# Shaping a nanobody against a DUF3850 domain-containing protein

A tryptophan on a beta strand was the landmark of this site on a DUF3850 domain-containing protein, with neighbouring strands, loops and helical residues supplying the rest of the surface. The binder was a nanobody (VHH), changed one replacement at a time, and each step was compared with the parent, meaning the best design up to that point. All structures were predicted, and every change in binding reflects a computer model's assessment of those interfaces, not a measurement.

Target sequence: MAKVQELKIAPEFMEAQLNGLKNFEIRKNDRNFEVNDMLWLREWSNGEYTGRSASVSVTYITDYKQRPGYVVLSTRPVQLDTKNIVGKPIY

Starting nanobody: QVQLQESGGGLVQAGGSLRLSCAASGSSVSNYDMTWYRQAPGKQREWVATMSIFGLTSYASSVEGRFTLSRDNAKNTVYLQMNSLKPEDTAVYYCNLLRGINNYWGQGTQVTVSS

The two are predicted to dock like this:
Amino acid sequence: MAKVQELKIAPEFMEAQLNGLKNFEIRKNDRNFEVNDMLWLREWSNGEYTGRSASVSVTYITDYKQRPGYVVLSTRPVQLDTKNIVGKPIY
Amino acid sequence: QVQLQESGGGLVQAGGSLRLSCAASGSSVSNYDMTWYRQAPGKQREWVATMSIFGLTSYASSVEGRFTLSRDNAKNTVYLQMNSLKPEDTAVYYCNLLRGINNYWGQGTQVTVSS
Repeated sequence: MAKVQELKIAPEFMEAQLNGLKNFEIRKNDRNFEVNDMLWLREWSNGEYTGRSASVSVTYITDYKQRPGYVVLSTRPVQLDTKNIVGKPIY
Repeated sequence: QVQLQESGGGLVQAGGSLRLSCAASGSSVSNYDMTWYRQAPGKQREWVATMSIFGLTSYASSVEGRFTLSRDNAKNTVYLQMNSLKPEDTAVYYCNLLRGINNYWGQGTQVTVSS
């Protein structure tokens, strides 16, 4: 069953996430992450949330060559309404 | 073009309540995390509250238990219900929509809480 998981993320990594460059998370699997889980990535700095966040879905999980208990989560930004395209494309 | 317009600010006595609105156009509020910030004169902008696209809410410790976010998707509007207001809550309140690295801000609405 898909879950929404809240995770803290440092500003450096949030910047890369928002720029579309970082499409993965490396995490201790203390949440039993599953494919199709949603991640609410919340920017955390100096002991507080900054207010920036990003929402992604987990598309693939591997522990290949990771330290025990750690996983790599492939992520994709959540797209809730991609079918509301205004106008007709011309090809 | 994403546009945000805050409203509902005003002058209120301590202990009172106000409801702020953030009406959006050019984008659906349900597709992006929606955040309120506030800024008092001479101070840095402060995070107040965020609603995720999943409908989860989170609040700064200074307002938790007193402020409540809600969303009306049909009106494309996010609300900030502010109860038990204190003079320390006096600020301009800004609504923010974050799309990628791009921040979209409203003009702000002034909240003034007198003692």

Numbering runs sequentially along each chain and follows no antibody scheme. At the start, the nanobody's CDR1 and CDR2 gathered around target Trp40. Framework Tyr37 and Trp47 met the target loop from Tyr49 to Gly51, while CDR3 reached the target's helical Leu18 and Asn19.

## Step 1: I101G

Ile101 in the nanobody's CDR3 rested against target Leu18 and Asn19. With glycine there, the design scored below the parent. Gly101 formed a backbone-to-backbone hydrogen bond with target Leu18, and binder Thr35 came against target Gly51, but these gains apparently could not make up for the missing hydrophobic side chain.

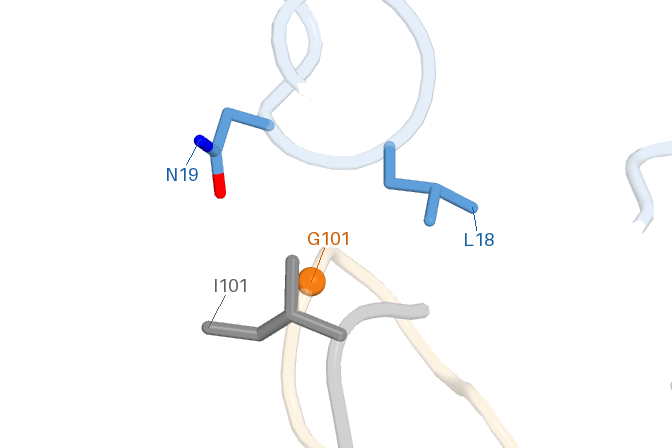
I101G beside target Leu18 and Asn19, with the old side chain in gray, the new one in orange and target residues in blue. Each close-up shows one of several predicted models, with close polar atoms joined by dashes; the text goes by what most predictions agree on, which may be fewer bonds.

## Step 2: L56S

Serine replaced CDR2 Leu56, which lay across target Val4 and Trp40. The variant scored below the parent. Ser56 reached only Trp40, which binder Ser58 now touched too. A short polar group was probably poor cover for this nonpolar patch.

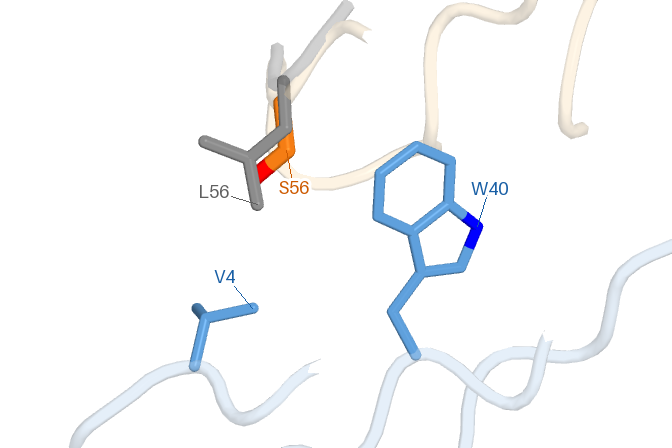
L56S with target Val4 and Trp40.

## Step 3: S52R

Binder Ser52, in CDR2, sat against target Trp40. Arginine in its place scored far below the parent, and no reliable binding arrangement emerged. The long, charged side chain likely had no room beside the indole ring.

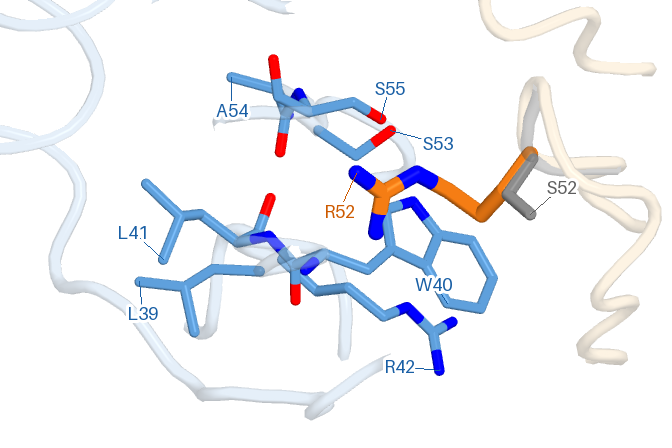
S52R laid onto the parent's pose, near target Trp40, Arg42 and Ser53.

## Step 4: L56F

Binder Leu56, the contact with target Val4 and Trp40, was changed to phenylalanine. This design scored below the parent. Phe56 touched the same residues, so the contacts alone gave no explanation. A rigid ring may have fitted less well than a branched aliphatic chain.

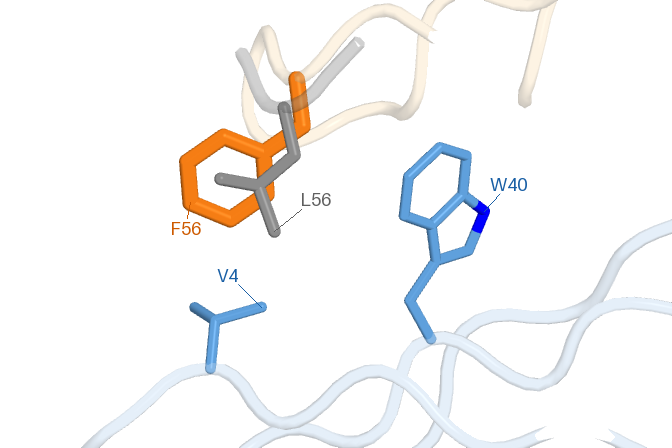
L56F next to target Val4 and Trp40.

## Step 5: L56G

Glycine removed the binder's Leu56 side chain from target Val4 and Trp40 altogether. The result fell far below the parent, and the complex could not be modelled with confidence. Exposing the patch and loosening the CDR2 backbone may both have contributed.

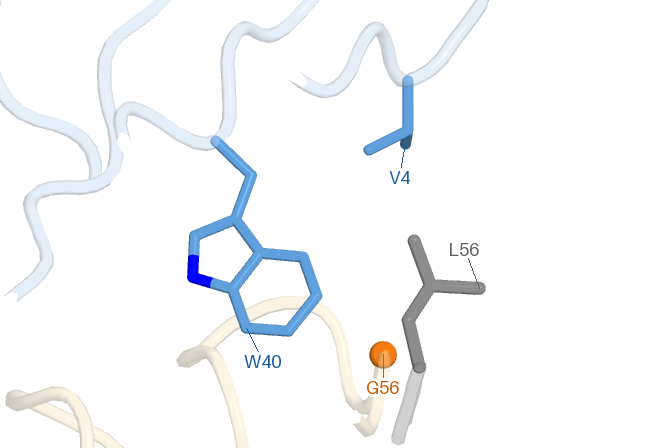
L56G shown with target Val4 and Trp40.

## Step 6: S52I

Isoleucine was placed at binder position 52, where serine had leaned on target Trp40. It scored far below the parent and yielded no dependable pose. A hydrophobic group can suit a tryptophan, but this branched one was probably too bulky for the space.

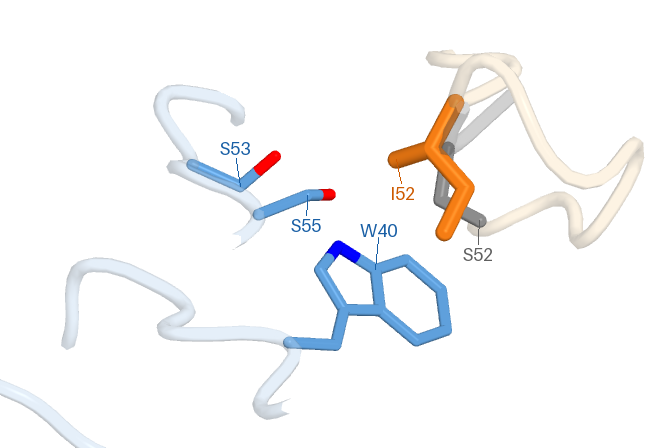
S52I among target Trp40, Ser53 and Ser55.

## Step 7: D33T

Asp33 in CDR1 hydrogen-bonded to target Trp40, Ser53 and Ser55. Replacing it with threonine left the design far below the parent, with its placement on the target uncertain. A carboxylate can accept hydrogen bonds from several donors at once, an arrangement that threonine's lone hydroxyl was unlikely to reproduce.

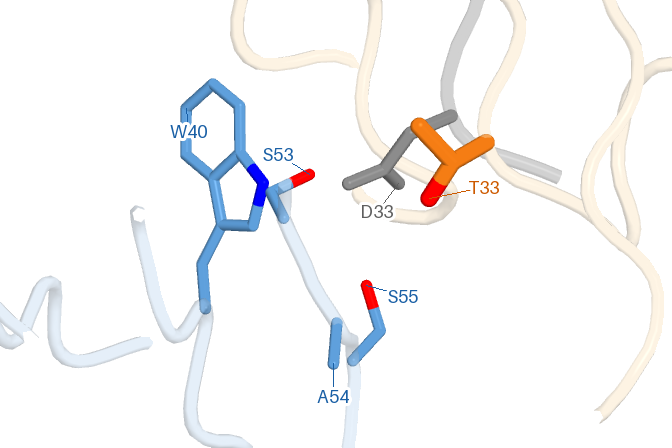
D33T facing target Trp40, Ser53 and Ser55.

## Step 8: F54W

Phe54 in CDR2 covered target Val4, Met38, Trp40, Ser55 and Val78. The tryptophan variant scored above the parent and became the new parent. Trp54 kept these neighbours except Val78, so the gain did not come from additional partners. Its broader ring may have covered the largely nonpolar strand surface more closely.

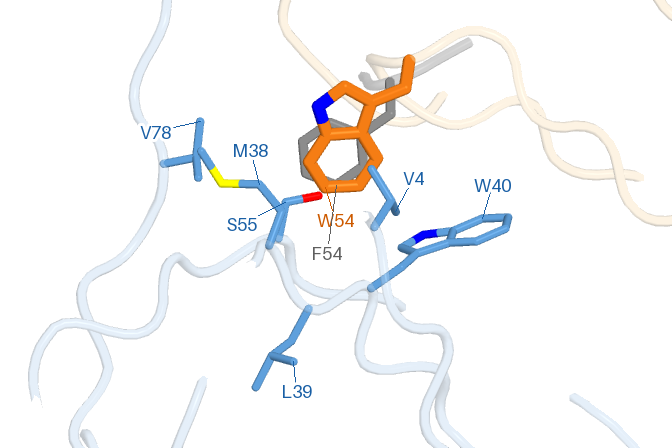
F54W with target Val4, Met38, Trp40, Ser55 and Val78.

## Step 9: N31I

In the new parent, CDR1 Asn31 touched target Leu80 and hydrogen-bonded to its backbone. Isoleucine scored about level with the parent and was not carried forward. Ile31 retained the Leu80 contact without the hydrogen bond, perhaps trading a polar interaction for a comparable hydrophobic one.

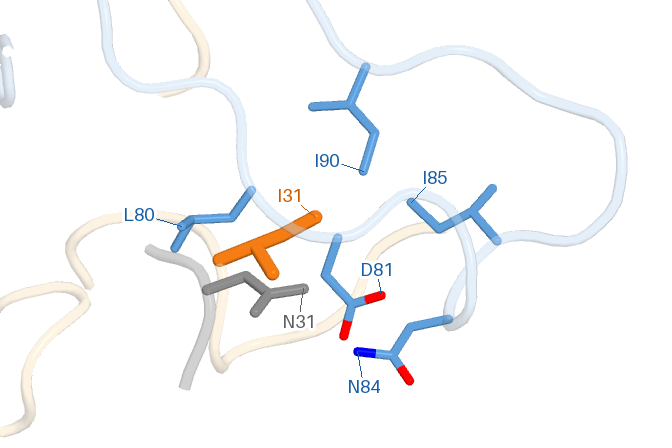
N31I near target Leu80, Asp81 and Asn84.

## Step 10: I101W

Binder Ile101, now touching only target Leu18, was replaced by tryptophan. The design scored far below the parent and had no convincing docked pose. Together with the glycine result, this suggested that the helical edge suited a medium-sized hydrophobic group.

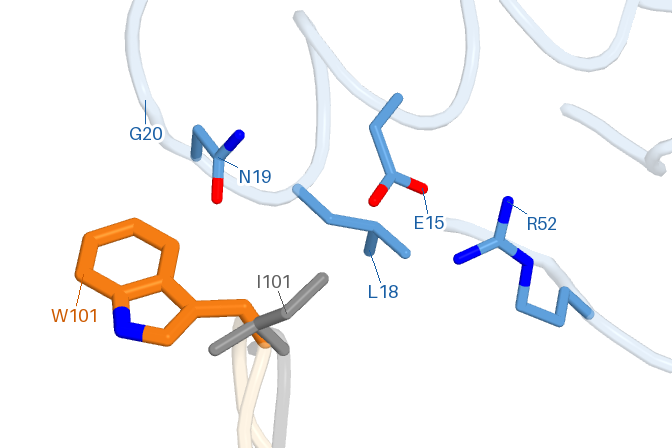
I101W beside target Glu15, Leu18 and Asn19.

## Step 11: L98Y

Leu98 in CDR3 lay against target Leu18 and Arg52. Tyrosine here scored below the parent. Tyr98 kept both contacts and binder Arg99 reached target Leu80, but binder Ile101 lost its hold on Leu18. The ring may have nudged CDR3 out of its preferred position.

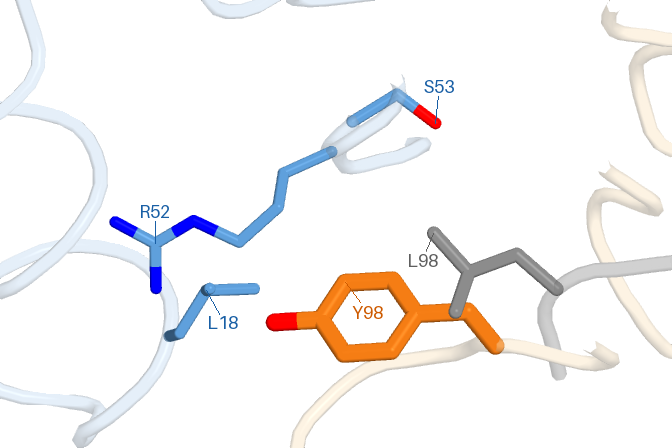
L98Y with target Leu18, Arg52 and Ser53.

## Step 12: S52Y

Tyrosine took the place of binder Ser52, next to target Trp40. The variant came in far below the parent, without a trustworthy model of the complex. Charged, aliphatic and aromatic replacements had now fared alike here, pointing to size as the likely shared problem.

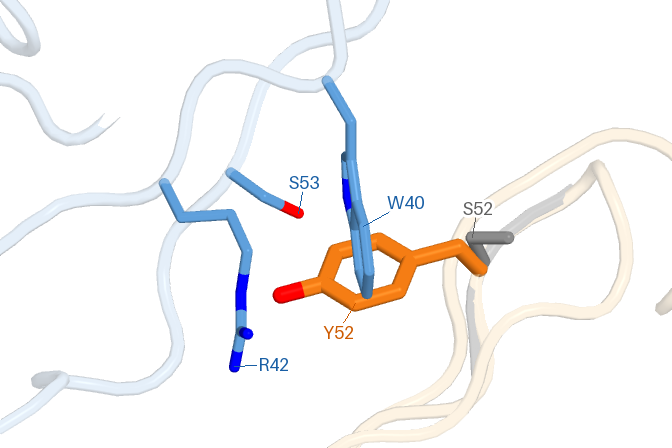
S52Y laid onto the parent's pose, near target Trp40, Arg42 and Ser53.

## Step 13: L98N

Asparagine replaced binder Leu98, the neighbour of target Leu18 and Arg52. The design scored about the same as the parent, which was retained. Asn98 only grazed target Ser53. Meanwhile, binder Trp47 met target Glu48, and binder Arg99 touched target Leu80 and hydrogen-bonded to the backbone of target Val78. Either those gains compensated, or leucine's packing had been contributing little.

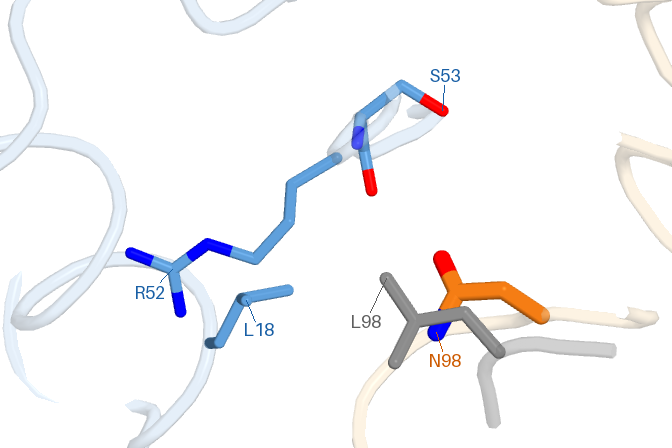
L98N near target Leu18, Arg52 and Ser53.

## Step 14: T35Q

Thr35 in CDR1 only brushed target Gly51. With glutamine, the design scored far below the parent. Yet Gln35 hydrogen-bonded to the Gly51 backbone and binder Leu98 gained contact with target Ser53, so the contacts did not account for the drop. Crowding by the longer side chain was one possibility.

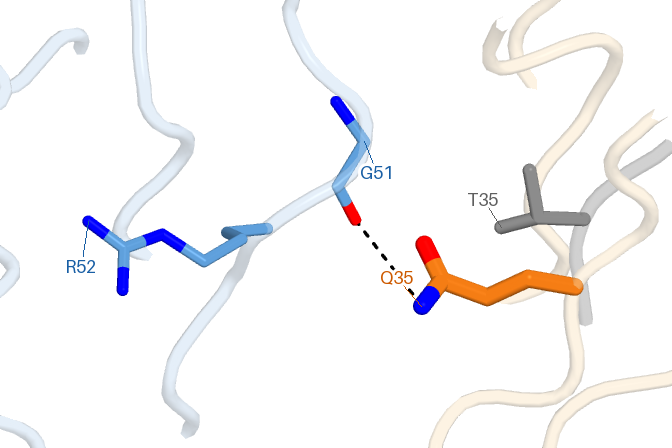
T35Q beside target Gly51 and Arg52.

## Step 15: L98Q

Binder Leu98, still against target Leu18 and Arg52, was changed to glutamine. This variant scored above the parent and replaced it, giving F54W+L98Q. Gln98 exchanged leucine's packing for a hydrogen bond to the backbone of target Ser53. Being one methylene longer than asparagine probably let its amide reach the strand.

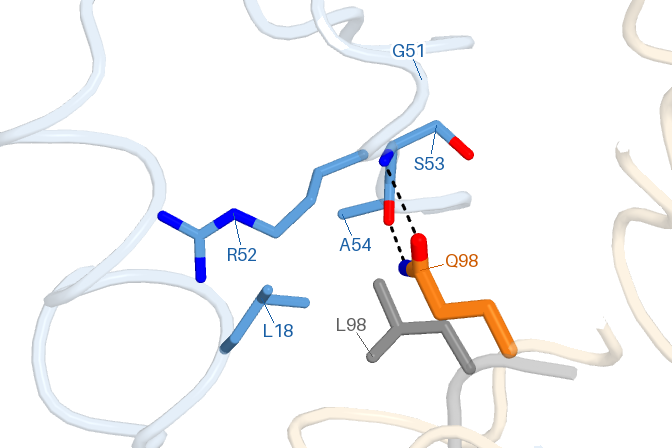
L98Q with target Leu18, Arg52 and Ser53.

## Step 16: I53F

In this parent, CDR2 Ile53 made only glancing contact with target Ser55 and Val78. Phenylalanine scored below the parent. Phe53 settled against target Met38, Ser55 and Leu80, but binder Trp54 lost target Ser55 and binder Leu56 lost target Val4. The ring seemed to gain its contacts at the expense of its neighbours.

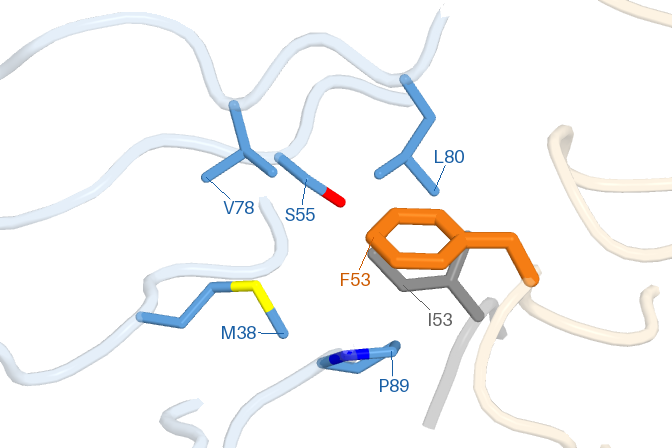
I53F among target Met38, Ser55, Val78 and Leu80.

## Step 17: Y32D

Tyr32 in CDR1 had no persistent contact with the target. Aspartate scored roughly even with the parent and was not kept. Asp32 did not engage the target either, consistent with a position outside the working interface.

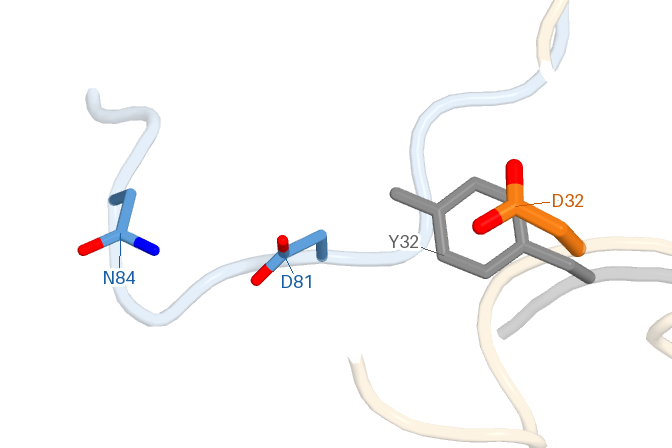
Y32D with target Asp81 and Asn84.

## Step 18: R99Q

Arg99 in CDR3 formed a salt bridge with target Asp81. Glutamine left the design about level with the parent, so arginine stayed. Gln99 made no lasting target contact, which suggested that the bridge added little, perhaps because water competed for both charges.

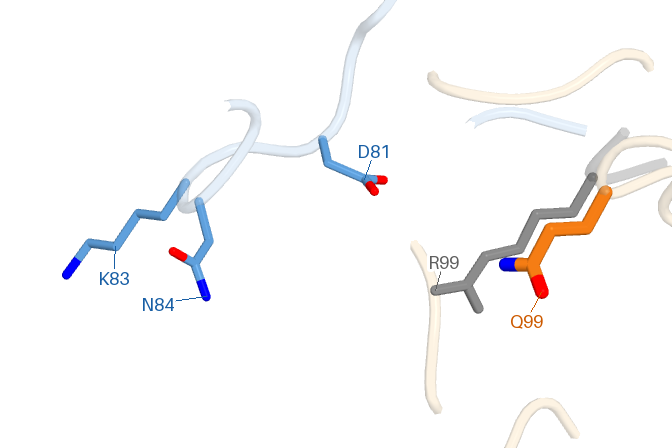
R99Q near target Asp81, Lys83 and Asn84.

## The resulting design

The best design overall was F54W+L98Q. It scored above the starting nanobody, and its interface was predicted with moderate confidence.

Final nanobody: QVQLQESGGGLVQAGGSLRLSCAASGSSVSNYDMTWYRQAPGKQREWVATMSIWGLTSYASSVEGRFTLSRDNAKNTVYLQMNSLKPEDTAVYYCNLQRGINNYWGQGTQVTVSS

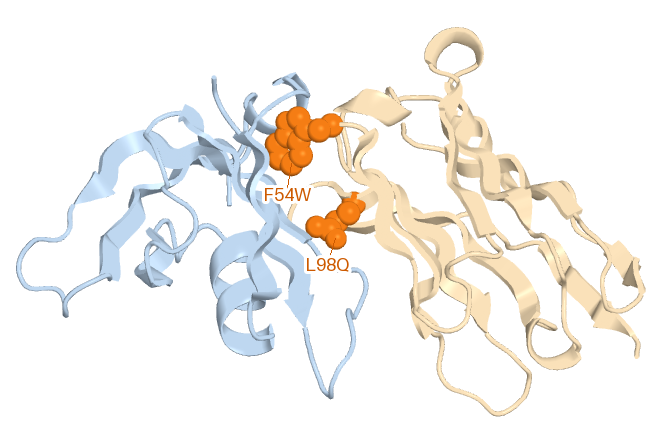
The whole final complex, with the target in pale blue, the binder in pale orange and the side chains changed by F54W+L98Q as orange spheres.

## What this target wants from a binder

The predictions favored a close fit around target Trp40. On the binder, that meant Asp33 to accept hydrogen bonds from target Trp40 and Ser53, a small residue such as serine at position 52, the broad ring of Trp54, and aliphatic Leu56 over target Val4 and Trp40. In CDR3, they favored Gln98, long enough to hydrogen-bond to the target Ser53 backbone, and medium-sized Ile101 against target Leu18.

Binder Tyr37 and Trp47 met the target's Tyr49 to Gly51 loop, binder Thr50 touched target Trp40, and binder Ser58 hydrogen-bonded to target Arg42. These were never replaced, so their importance went untested. Binder positions 31, 32 and 99 tolerated the one replacement tried at each.

The predictions argued against larger side chains at binder positions 35 and 52, aromatic rings at 53, 56, 98 and 101, trimming Leu56 or Ile101, and giving up the Asp33 carboxylate. A new contact was no guarantee of better predicted binding, especially when neighbouring residues lost theirs.